# Reading a Nanobody Interface, One Substitution at a Time

The target is the ORF6C domain-containing protein from *Priestia megaterium*.

Target sequence: MASMKLSIEAAEEIPVIKKEVTDLKRVFSEELTLNHGQQQSLHHEIKKRVESLIEDYQESGFTKQRMYSEIHKNLRRAFSAPKYIFVKRRDYQDAIAWVKAWRPLL

Starting nanobody, numbered straight through from its first residue: QVQLQESGGGLVQAGGSLRLSCAGSGRTDDIKAMAWFRQAPGKEREFVSSITVFRGITVYRDSVKGRFTIARDNAANAVYLQMNSLKPEDTAVYYCAALDDGYDFDYWGQGTQVTVSS

Predicted complex (target, then binder):
Amino acid sequence: MASMKLSIEAAEEIPVIKKEVTDLKRVFSEELTLNHGQQQSLHHEIKKRVESLIEDYQESGFTKQRMYSEIHKNLRRAFSAPKYIFVKRRDYQDAIAWVKAWRPLL
Amino acid sequence: QVQLQESGGGLVQAGGSLRLSCAGSGRTDDIKAMAWFRQAPGKEREFVSSITVFRGITVYRDSVKGRFTIARDNAANAVYLQMNSLKPEDTAVYYCAALDDGYDFDYWGQGTQVTVSS
């Protein structure tokens, strides 16, 4: 009787533990940052965007270095990330669109 | 192609509020971001605010932060600009713009006039 009762209690806890593990996995995936491929793609798009704008801002005296400084500063603020590699994975598609839309605000 | 139509402009006294709307129609499935720009007489068109379409990442020019709010209707390809605490300096034609898969905003509305009297 006591052994069977303990076996029933253990079987009832497995679904609860499985649900808790699934919930933790979901929370961790929502906090994940860009994977290596996404970091490389975002970095590539930043470079491509800045270089596509150089001629447009050449007459303003806006240097390539200043443009890189500004886009990175603006990105960190927009995505609440200390560096572009720490952008949340869930925000990847928006980060790409944001870069493609970016212009110096100065 | 994508067509954008603004509405909600008008005349308002300083300190007042207006809400601009922009409705998108046509081939809107590829739109990745929407934005508001404005152009005052004798000045170049300037960025006001933008929002990305997936998770709604917003950007504001510094002079409108805290006064203007951009929002998107998830059920429609519509974007709104709530403008509070309006100043005469906000007087301009306001343009809605959209970004597809390319670089920069390629689709533009006709504009709606906002006039803020002192």

Everything said here about where the binder sits and how well it holds on is a computer's prediction; none of it has been measured.

## Across the three CDR loops

The first design changes one residue in each loop: Lys32 to Phe in CDR1, Arg55 to Phe in CDR2 and Leu99 to Ala in CDR3. With these three substitutions, the binder likely ranks far below the reference, here the starting nanobody. In the reference, Arg55 forms a salt bridge with target Asp91 and its backbone hydrogen-bonds to target Asp94, while Leu99 packs against target Ala97. Lys32 only grazes that same alanine. The model finds no dependable placement for the variant, so its new contacts can't be read. Phe55 has no charge to offer Asp91, which may contribute, but three changes made together can't be told apart.

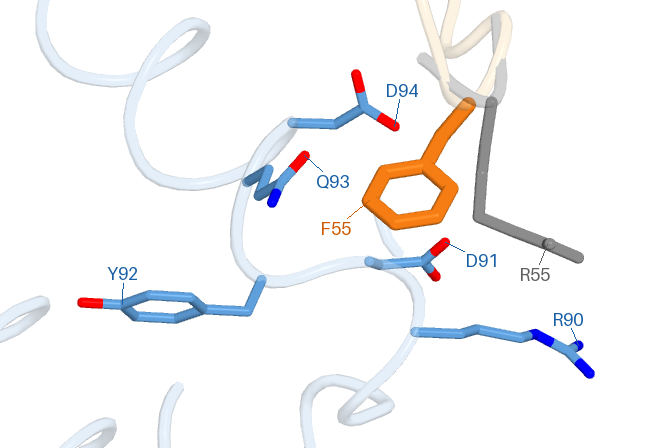
Arg55 to Phe, with the old side chain in gray, the new one in orange and target residues including Arg90, Asp91 and Asp94 in blue, the variant being laid onto the earlier design's pose. These views use one predicted model apiece and draw its polar contacts as dashes; some don't hold up in repeat predictions, and the text doesn't count them.

The next design goes back to the starting nanobody and combines Phe54 to Tyr and Gly56 to Ser in CDR2 with Tyr103 to Leu in CDR3. Once this triple variant is considered, binding to the target is expected to decrease relative to the reference. Before, the Phe54 backbone hydrogen-bonds to target Asp94, and the Tyr103 side chain hydrogen-bonds to target Glu45 and Lys48. Afterward the whole binder is predicted to sit elsewhere: Tyr54 packs against target Thr33, Pro82, Phe86 and Lys88, Ser56 has no lasting contact, and Leu103 only skims Ile8, Glu9 and Leu32. Leucine can't replace tyrosine's side-chain hydrogen bonds, a possible factor, though the trio must be judged as a whole.

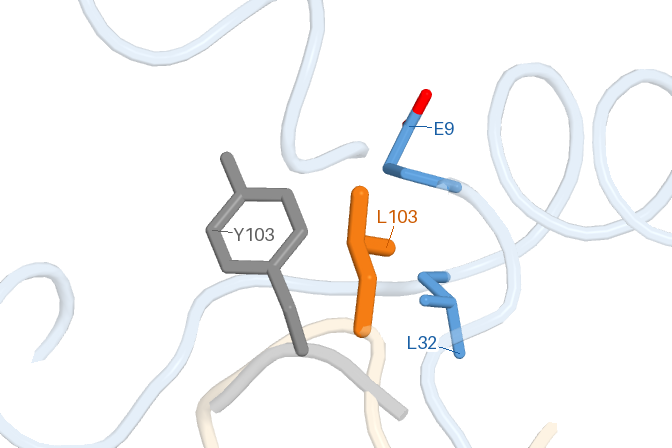
Tyr103 to Leu near target Glu9 and Leu32, with the old binder laid onto the new pose.

## Ile57 in CDR2 and Ala33 in CDR1

Now a single change to the starting nanobody: Ile57 to Met, in CDR2. This substitution is predicted to make binding much weaker. Ile57 nestles against target Ala78, Phe79 and Asp94. With methionine there, the model no longer commits to a binding pose, so there are no new contacts to compare. Both side chains are nonpolar, so polarity doesn't explain the drop; methionine's longer, more flexible chain may simply fit this spot less well.

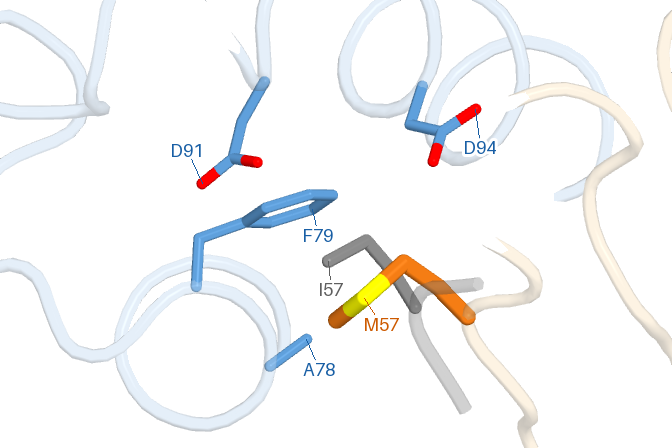
Ile57 to Met, with target Ala78, Phe79, Asp91 and Asp94.

The next design makes one change in CDR1, Ala33 to Val. It is predicted to leave the hold of the binder on the target tighter than the reference's. Ala33 has no steady contact with the target, whereas Val33 packs against target Ala97 and Ala101. Leu99 gives up its contact with Ala97 in the process. The likely reason is size: valine's larger nonpolar side chain can reach small nonpolar neighbors that alanine doesn't. Val33 is kept, and this design becomes the reference.

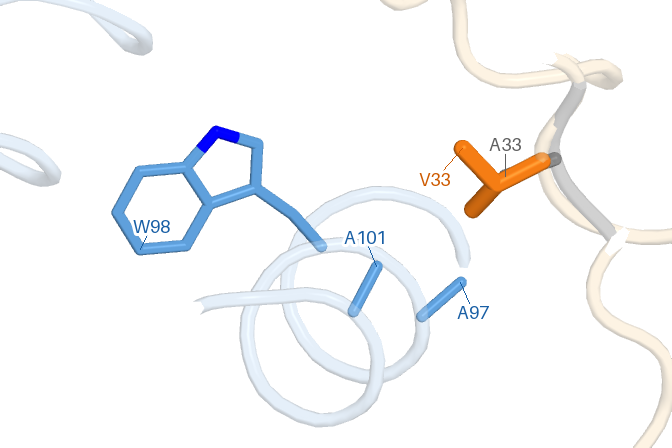
Ala33 to Val, beside target Ala97, Trp98 and Ala101.

## Charged and polar residues of CDR2 and CDR3

Onto the Val33 reference, the next design adds Arg55 to Trp in CDR2, with Asp101 to Asn and Asp104 to Pro in CDR3. Together, these substitutions are predicted to weaken binding severely. In the reference, Arg55 pairs with target Asp91, the Asp101 backbone hydrogen-bonds to target Lys100, and Asp104 forms salt bridges with target Arg49 and Arg103. The variant has no reliable predicted pose. Tryptophan and proline carry no charge, so neither can rebuild the lost salt bridges; that is a plausible cause, but the shares of the three changes remain unknown.

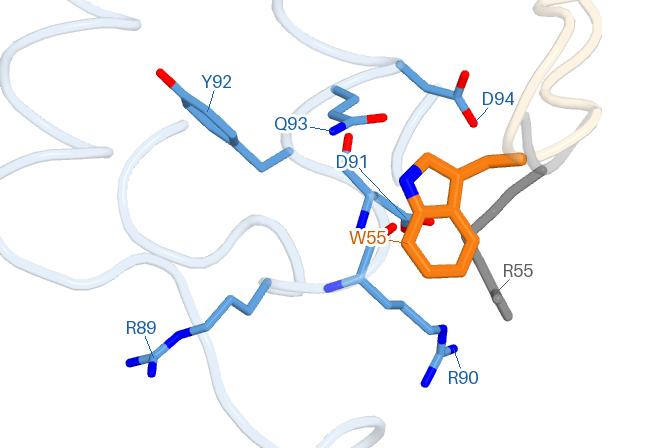
Arg55 to Trp, laid onto the earlier design's pose, with target residues including Arg90, Asp91 and Asp94.

Returning to the Val33 reference, the next design changes only Tyr103 to Asp, in CDR3. With this substitution, the binder likely ranks alongside the reference. Tyr103 hydrogen-bonds to target Glu45 and Lys48 and packs against both, as well as Lys100. Asp103 instead forms a salt bridge with Lys48 and a backbone hydrogen bond to target Arg49, but sits near the like-charged Glu45. The gain in one charge pairing may be offset by that repulsion and the lost packing. The reference stays as it is.

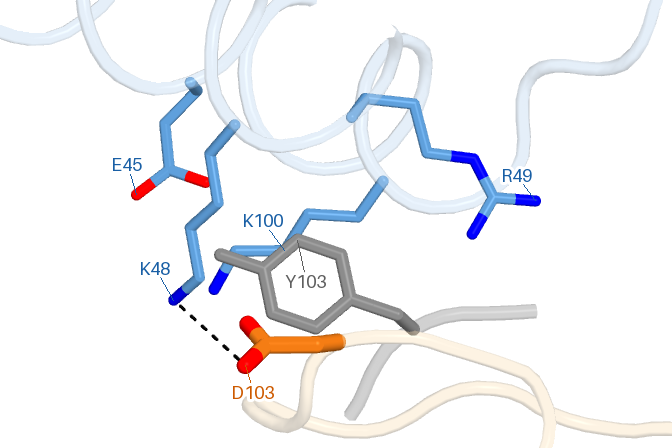
Tyr103 to Asp, surrounded by target Glu45, Lys48, Arg49 and Lys100.

The next design alters three CDR2 residues: Thr52 to Asp, Val53 to Arg and Arg55 to Lys. Once this variant is considered, binding is expected to decrease sharply relative to the reference. Thr52 hydrogen-bonds to target Asp94 and packs on it, Val53 lies at the edge of the same residue, and Arg55 holds Asp91. No trustworthy pose emerges for the variant. Asp52 would bring a negative charge toward the negative Asp94, which may hurt, although the effect can't be separated from the other two changes. Lysine at least keeps the positive charge of Arg55.

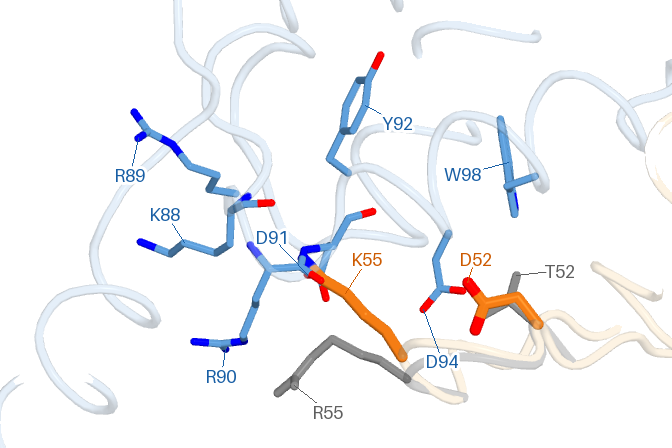
Thr52 to Asp and Arg55 to Lys, laid onto the earlier design's pose, with target residues including Asp91, Asp94 and Trp98.

## CDR2 at positions 57 and 54

Ile57 to Val is the only change in the next design. It is predicted to make binding no different from the reference's. Val57 still packs on target Ala78 and Phe79, though the isoleucine's contact with Asp94 is gone. Valine is a slightly smaller side chain of the same branched, nonpolar kind, which probably explains why the swap is tolerated. The Val33 reference, with Ile57, carries on.

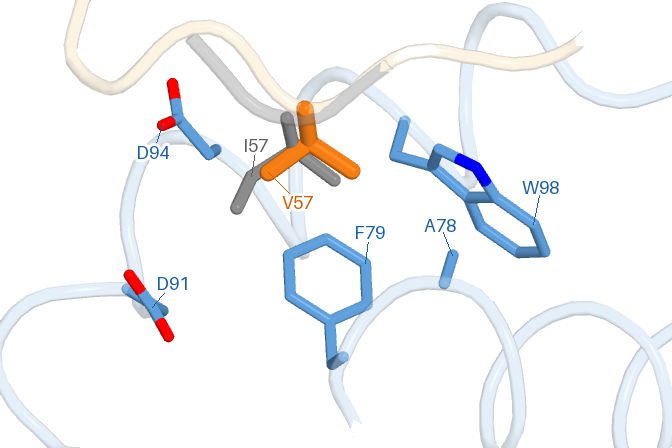
Ile57 to Val, facing target Ala78, Phe79, Asp91, Asp94 and Trp98.

The next design replaces Phe54 with Glu. This substitution is predicted to leave the binder's hold on the target looser than the reference's. Phe54 packs on target Gln93 and Asp94, and its backbone hydrogen-bonds to Asp94. Glu54 loses all of these and places its negative charge close to that of Asp94. Lys32 gains packing on Ala97 and Arg55 gains packing on Asp94, evidently without making up the difference. Repulsion between the two acids is the simplest explanation.

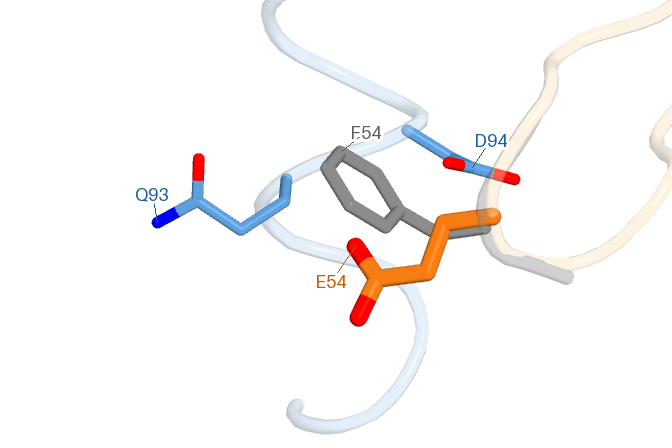
Phe54 to Glu, next to target Gln93 and Asp94.

## Both sides of the interface, CDR2 and CDR3

The next design combines Thr52 to Arg in CDR2 with Leu99 to Tyr and Tyr103 to Arg in CDR3. The combination is predicted to weaken binding drastically. In the reference, Thr52 is bonded to target Asp94, Leu99 packs on Lys100 and Ala101, and Tyr103 engages Glu45, Lys48 and Lys100. The prediction gives no firm pose for the variant. Arg103 would face two target lysines of its own charge, a possible problem, but any of the three changes could be responsible.

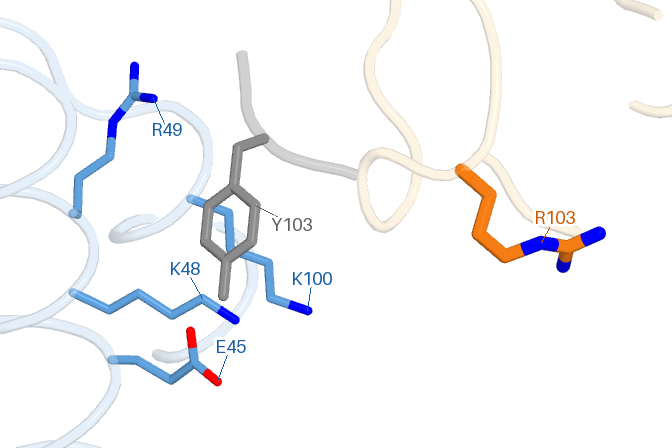
Tyr103 to Arg, laid onto the earlier design's pose, with target Glu45, Lys48, Arg49 and Lys100.

Ile57 to Met now returns, this time on the Val33 reference. With this substitution, the binder likely ranks below the reference. Here the pose is clear enough to read: Met57 keeps the contacts with target Ala78 and Phe79 and trades Asp94 for Trp98. Val57 also lost Asp94 without a predicted penalty, so that loss is a poor explanation. Methionine's flexible, unbranched chain remains the likelier one.

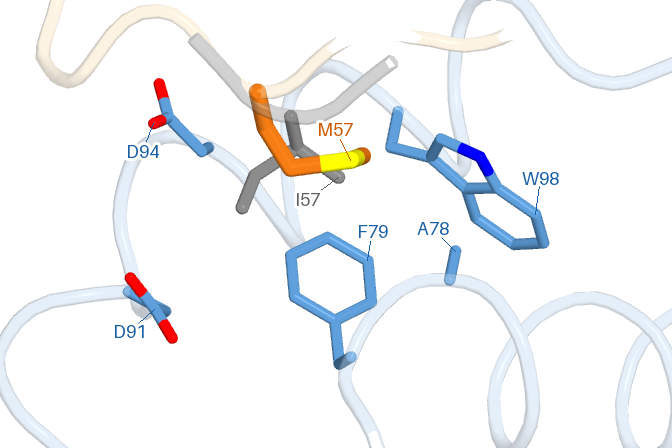
Ile57 to Met in the Val33 background, with target Ala78, Phe79, Asp91, Asp94 and Trp98.

The next design carries Arg55 to Trp and Gly56 to Arg in CDR2, and Phe105 to Asp in CDR3. Once this variant is considered, binding is expected to fall far below the reference. Arg55 again gives up its salt bridge with target Asp91, Gly56 has only a marginal contact with Asp94, and Phe105 packs on Ala101. The model can't place the variant with confidence. Losing the charge at position 55 may matter, as may putting a charged residue where Phe105 met a nonpolar alanine, but the combination doesn't say which.

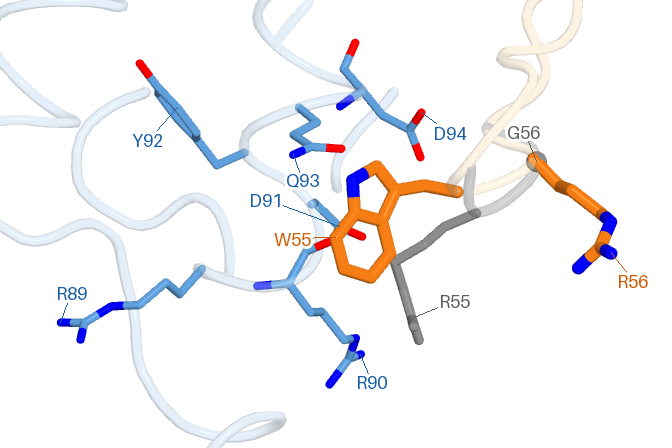
Arg55 to Trp and Gly56 to Arg, laid onto the earlier design's pose, with target residues including Arg90, Asp91 and Asp94.

A single CDR3 change follows: Asp104 to Thr. It is predicted to make binding weaker. Asp104 forms salt bridges with target Arg49 and Arg103, and shares a backbone-to-backbone hydrogen bond with Lys100. Thr104 keeps no steady contact at all. Threonine is uncharged, so it can't pair with the two arginines, and that is probably the main cost.

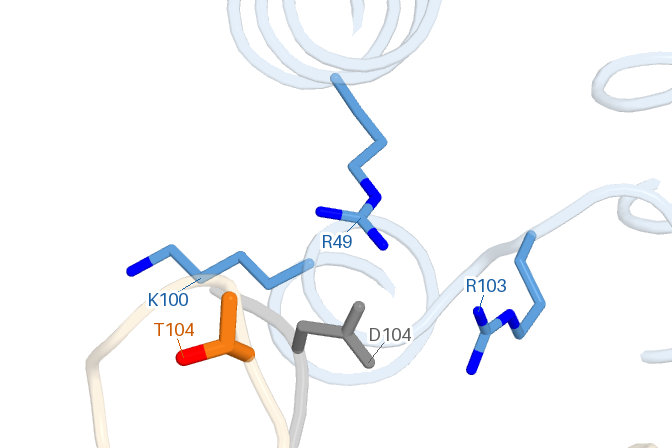
Asp104 to Thr, with target Arg49, Lys100 and Arg103.

## Positions 54, 103 and 106, then 99 and 52

The next design joins Phe54 to Gly in CDR2 with Tyr103 to Asp and Asp106 to Lys in CDR3. The three substitutions are predicted to leave the binder's hold on the target tighter than the reference's. Gly54 gives up the phenylalanine's packing but keeps the backbone hydrogen bond to target Asp94. Asp103 forms a salt bridge with Lys48, again near Glu45. Position 106 has no steady target contact before or after. Arg55 gains packing on Asp94 and Val59 on Leu105, while Ile57 loses Asp94. Asp103 alone left binding about level, so the gain seems to need at least one of its partners; the contacts don't show which. All three changes are kept, alongside Val33, in the new reference.

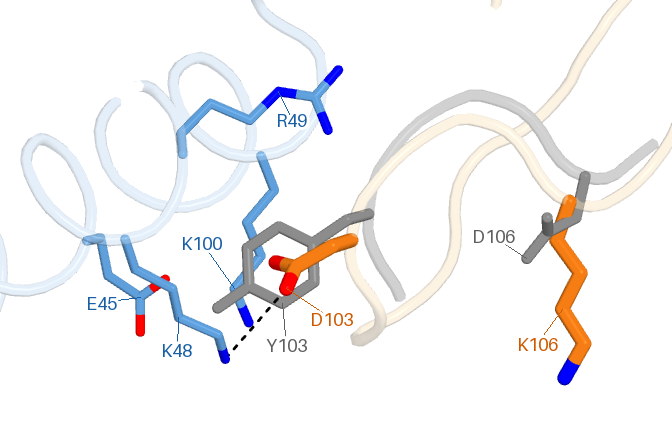
Tyr103 to Asp and Asp106 to Lys, with target Glu45, Lys48, Arg49 and Lys100.

On this reference, the next design changes Leu99 to Trp, in CDR3. The substitution is predicted to weaken binding greatly. Leu99 packs against target Lys100 and Ala101; with tryptophan, no convincing pose is found. Tryptophan is much bulkier, and there may be no room for it here.

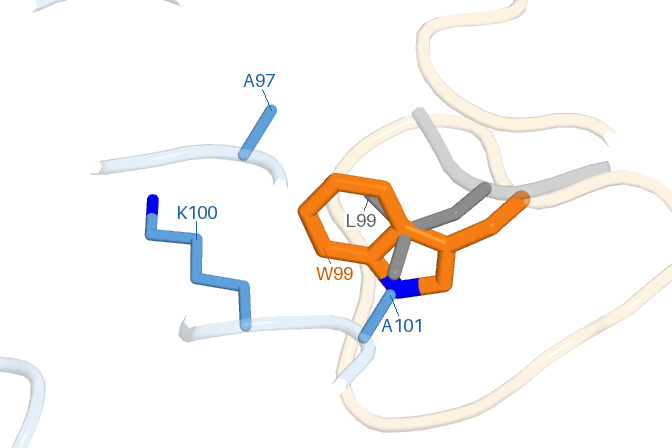
Leu99 to Trp, close to target Ala97, Lys100 and Ala101.

Thr52 to Arg, in CDR2, is then tried by itself on the same reference. With this substitution, the binder likely ranks far below the reference. Thr52 hydrogen-bonds to target Asp94 and packs on it, and the variant again lacks a dependable pose. Arginine's positive charge should suit Asp94, so its much larger size is the likelier trouble.

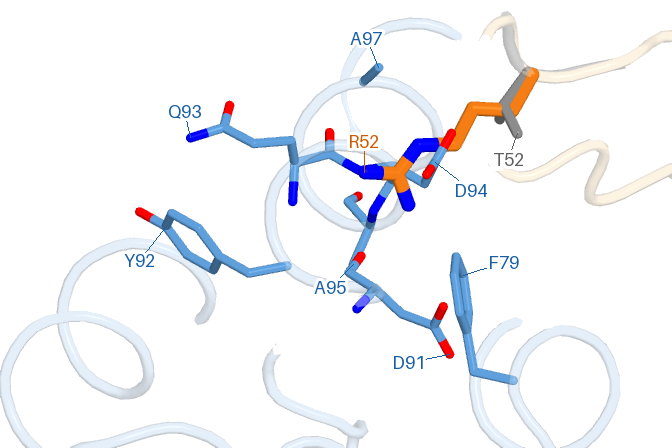
Thr52 to Arg, laid onto the earlier design's pose, with target residues including Phe79, Asp91, Asp94 and Ala97.

The best design overall is therefore the starting nanobody with Ala33 to Val, Phe54 to Gly, Tyr103 to Asp and Asp106 to Lys. It is predicted to bind far better than the start, with moderate confidence in its interface.

Final sequence: QVQLQESGGGLVQAGGSLRLSCAGSGRTDDIKVMAWFRQAPGKEREFVSSITVGRGITVYRDSVKGRFTIARDNAANAVYLQMNSLKPEDTAVYYCAALDDGDDFKYWGQGTQVTVSS

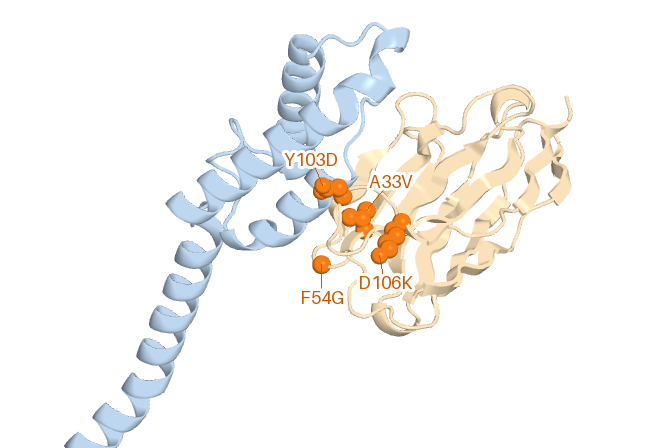
The whole final complex, with the target in pale blue, the binder in pale orange and the side chains that differ from the start as orange spheres.

## What this target wants from a binder

The predictions favor a binder that matches the target's charges at the edges and fills its nonpolar surface with side chains of modest size. In CDR3, an acid at position 104 answers target Arg49 and Arg103, and uncharged threonine does worse there. Position 103 accepts either Tyr or Asp, both of which engage Lys48; Leu and Arg appear only in losing combinations.

In CDR2, Arg55 pairs with target Asp91. Every design that replaces it fares far worse, but always with other changes, so its importance is likely rather than proven. Thr52 suits Asp94 as a small polar residue, and arginine there is strongly disfavored. Position 54 should keep its backbone hydrogen bond to Asp94 and avoid a negative charge; glycine is acceptable, at least in the winning combination. Position 57 wants a branched nonpolar side chain, Ile or Val, rather than Met.

Around target Ala97 and Ala101, valine at position 33 is favored over alanine. Leucine at 99 should stay: tryptophan fails alone, while Ala and Tyr fail only in company. The broad cautions are to avoid oversized side chains at 52 and 99, and acids beside Asp94.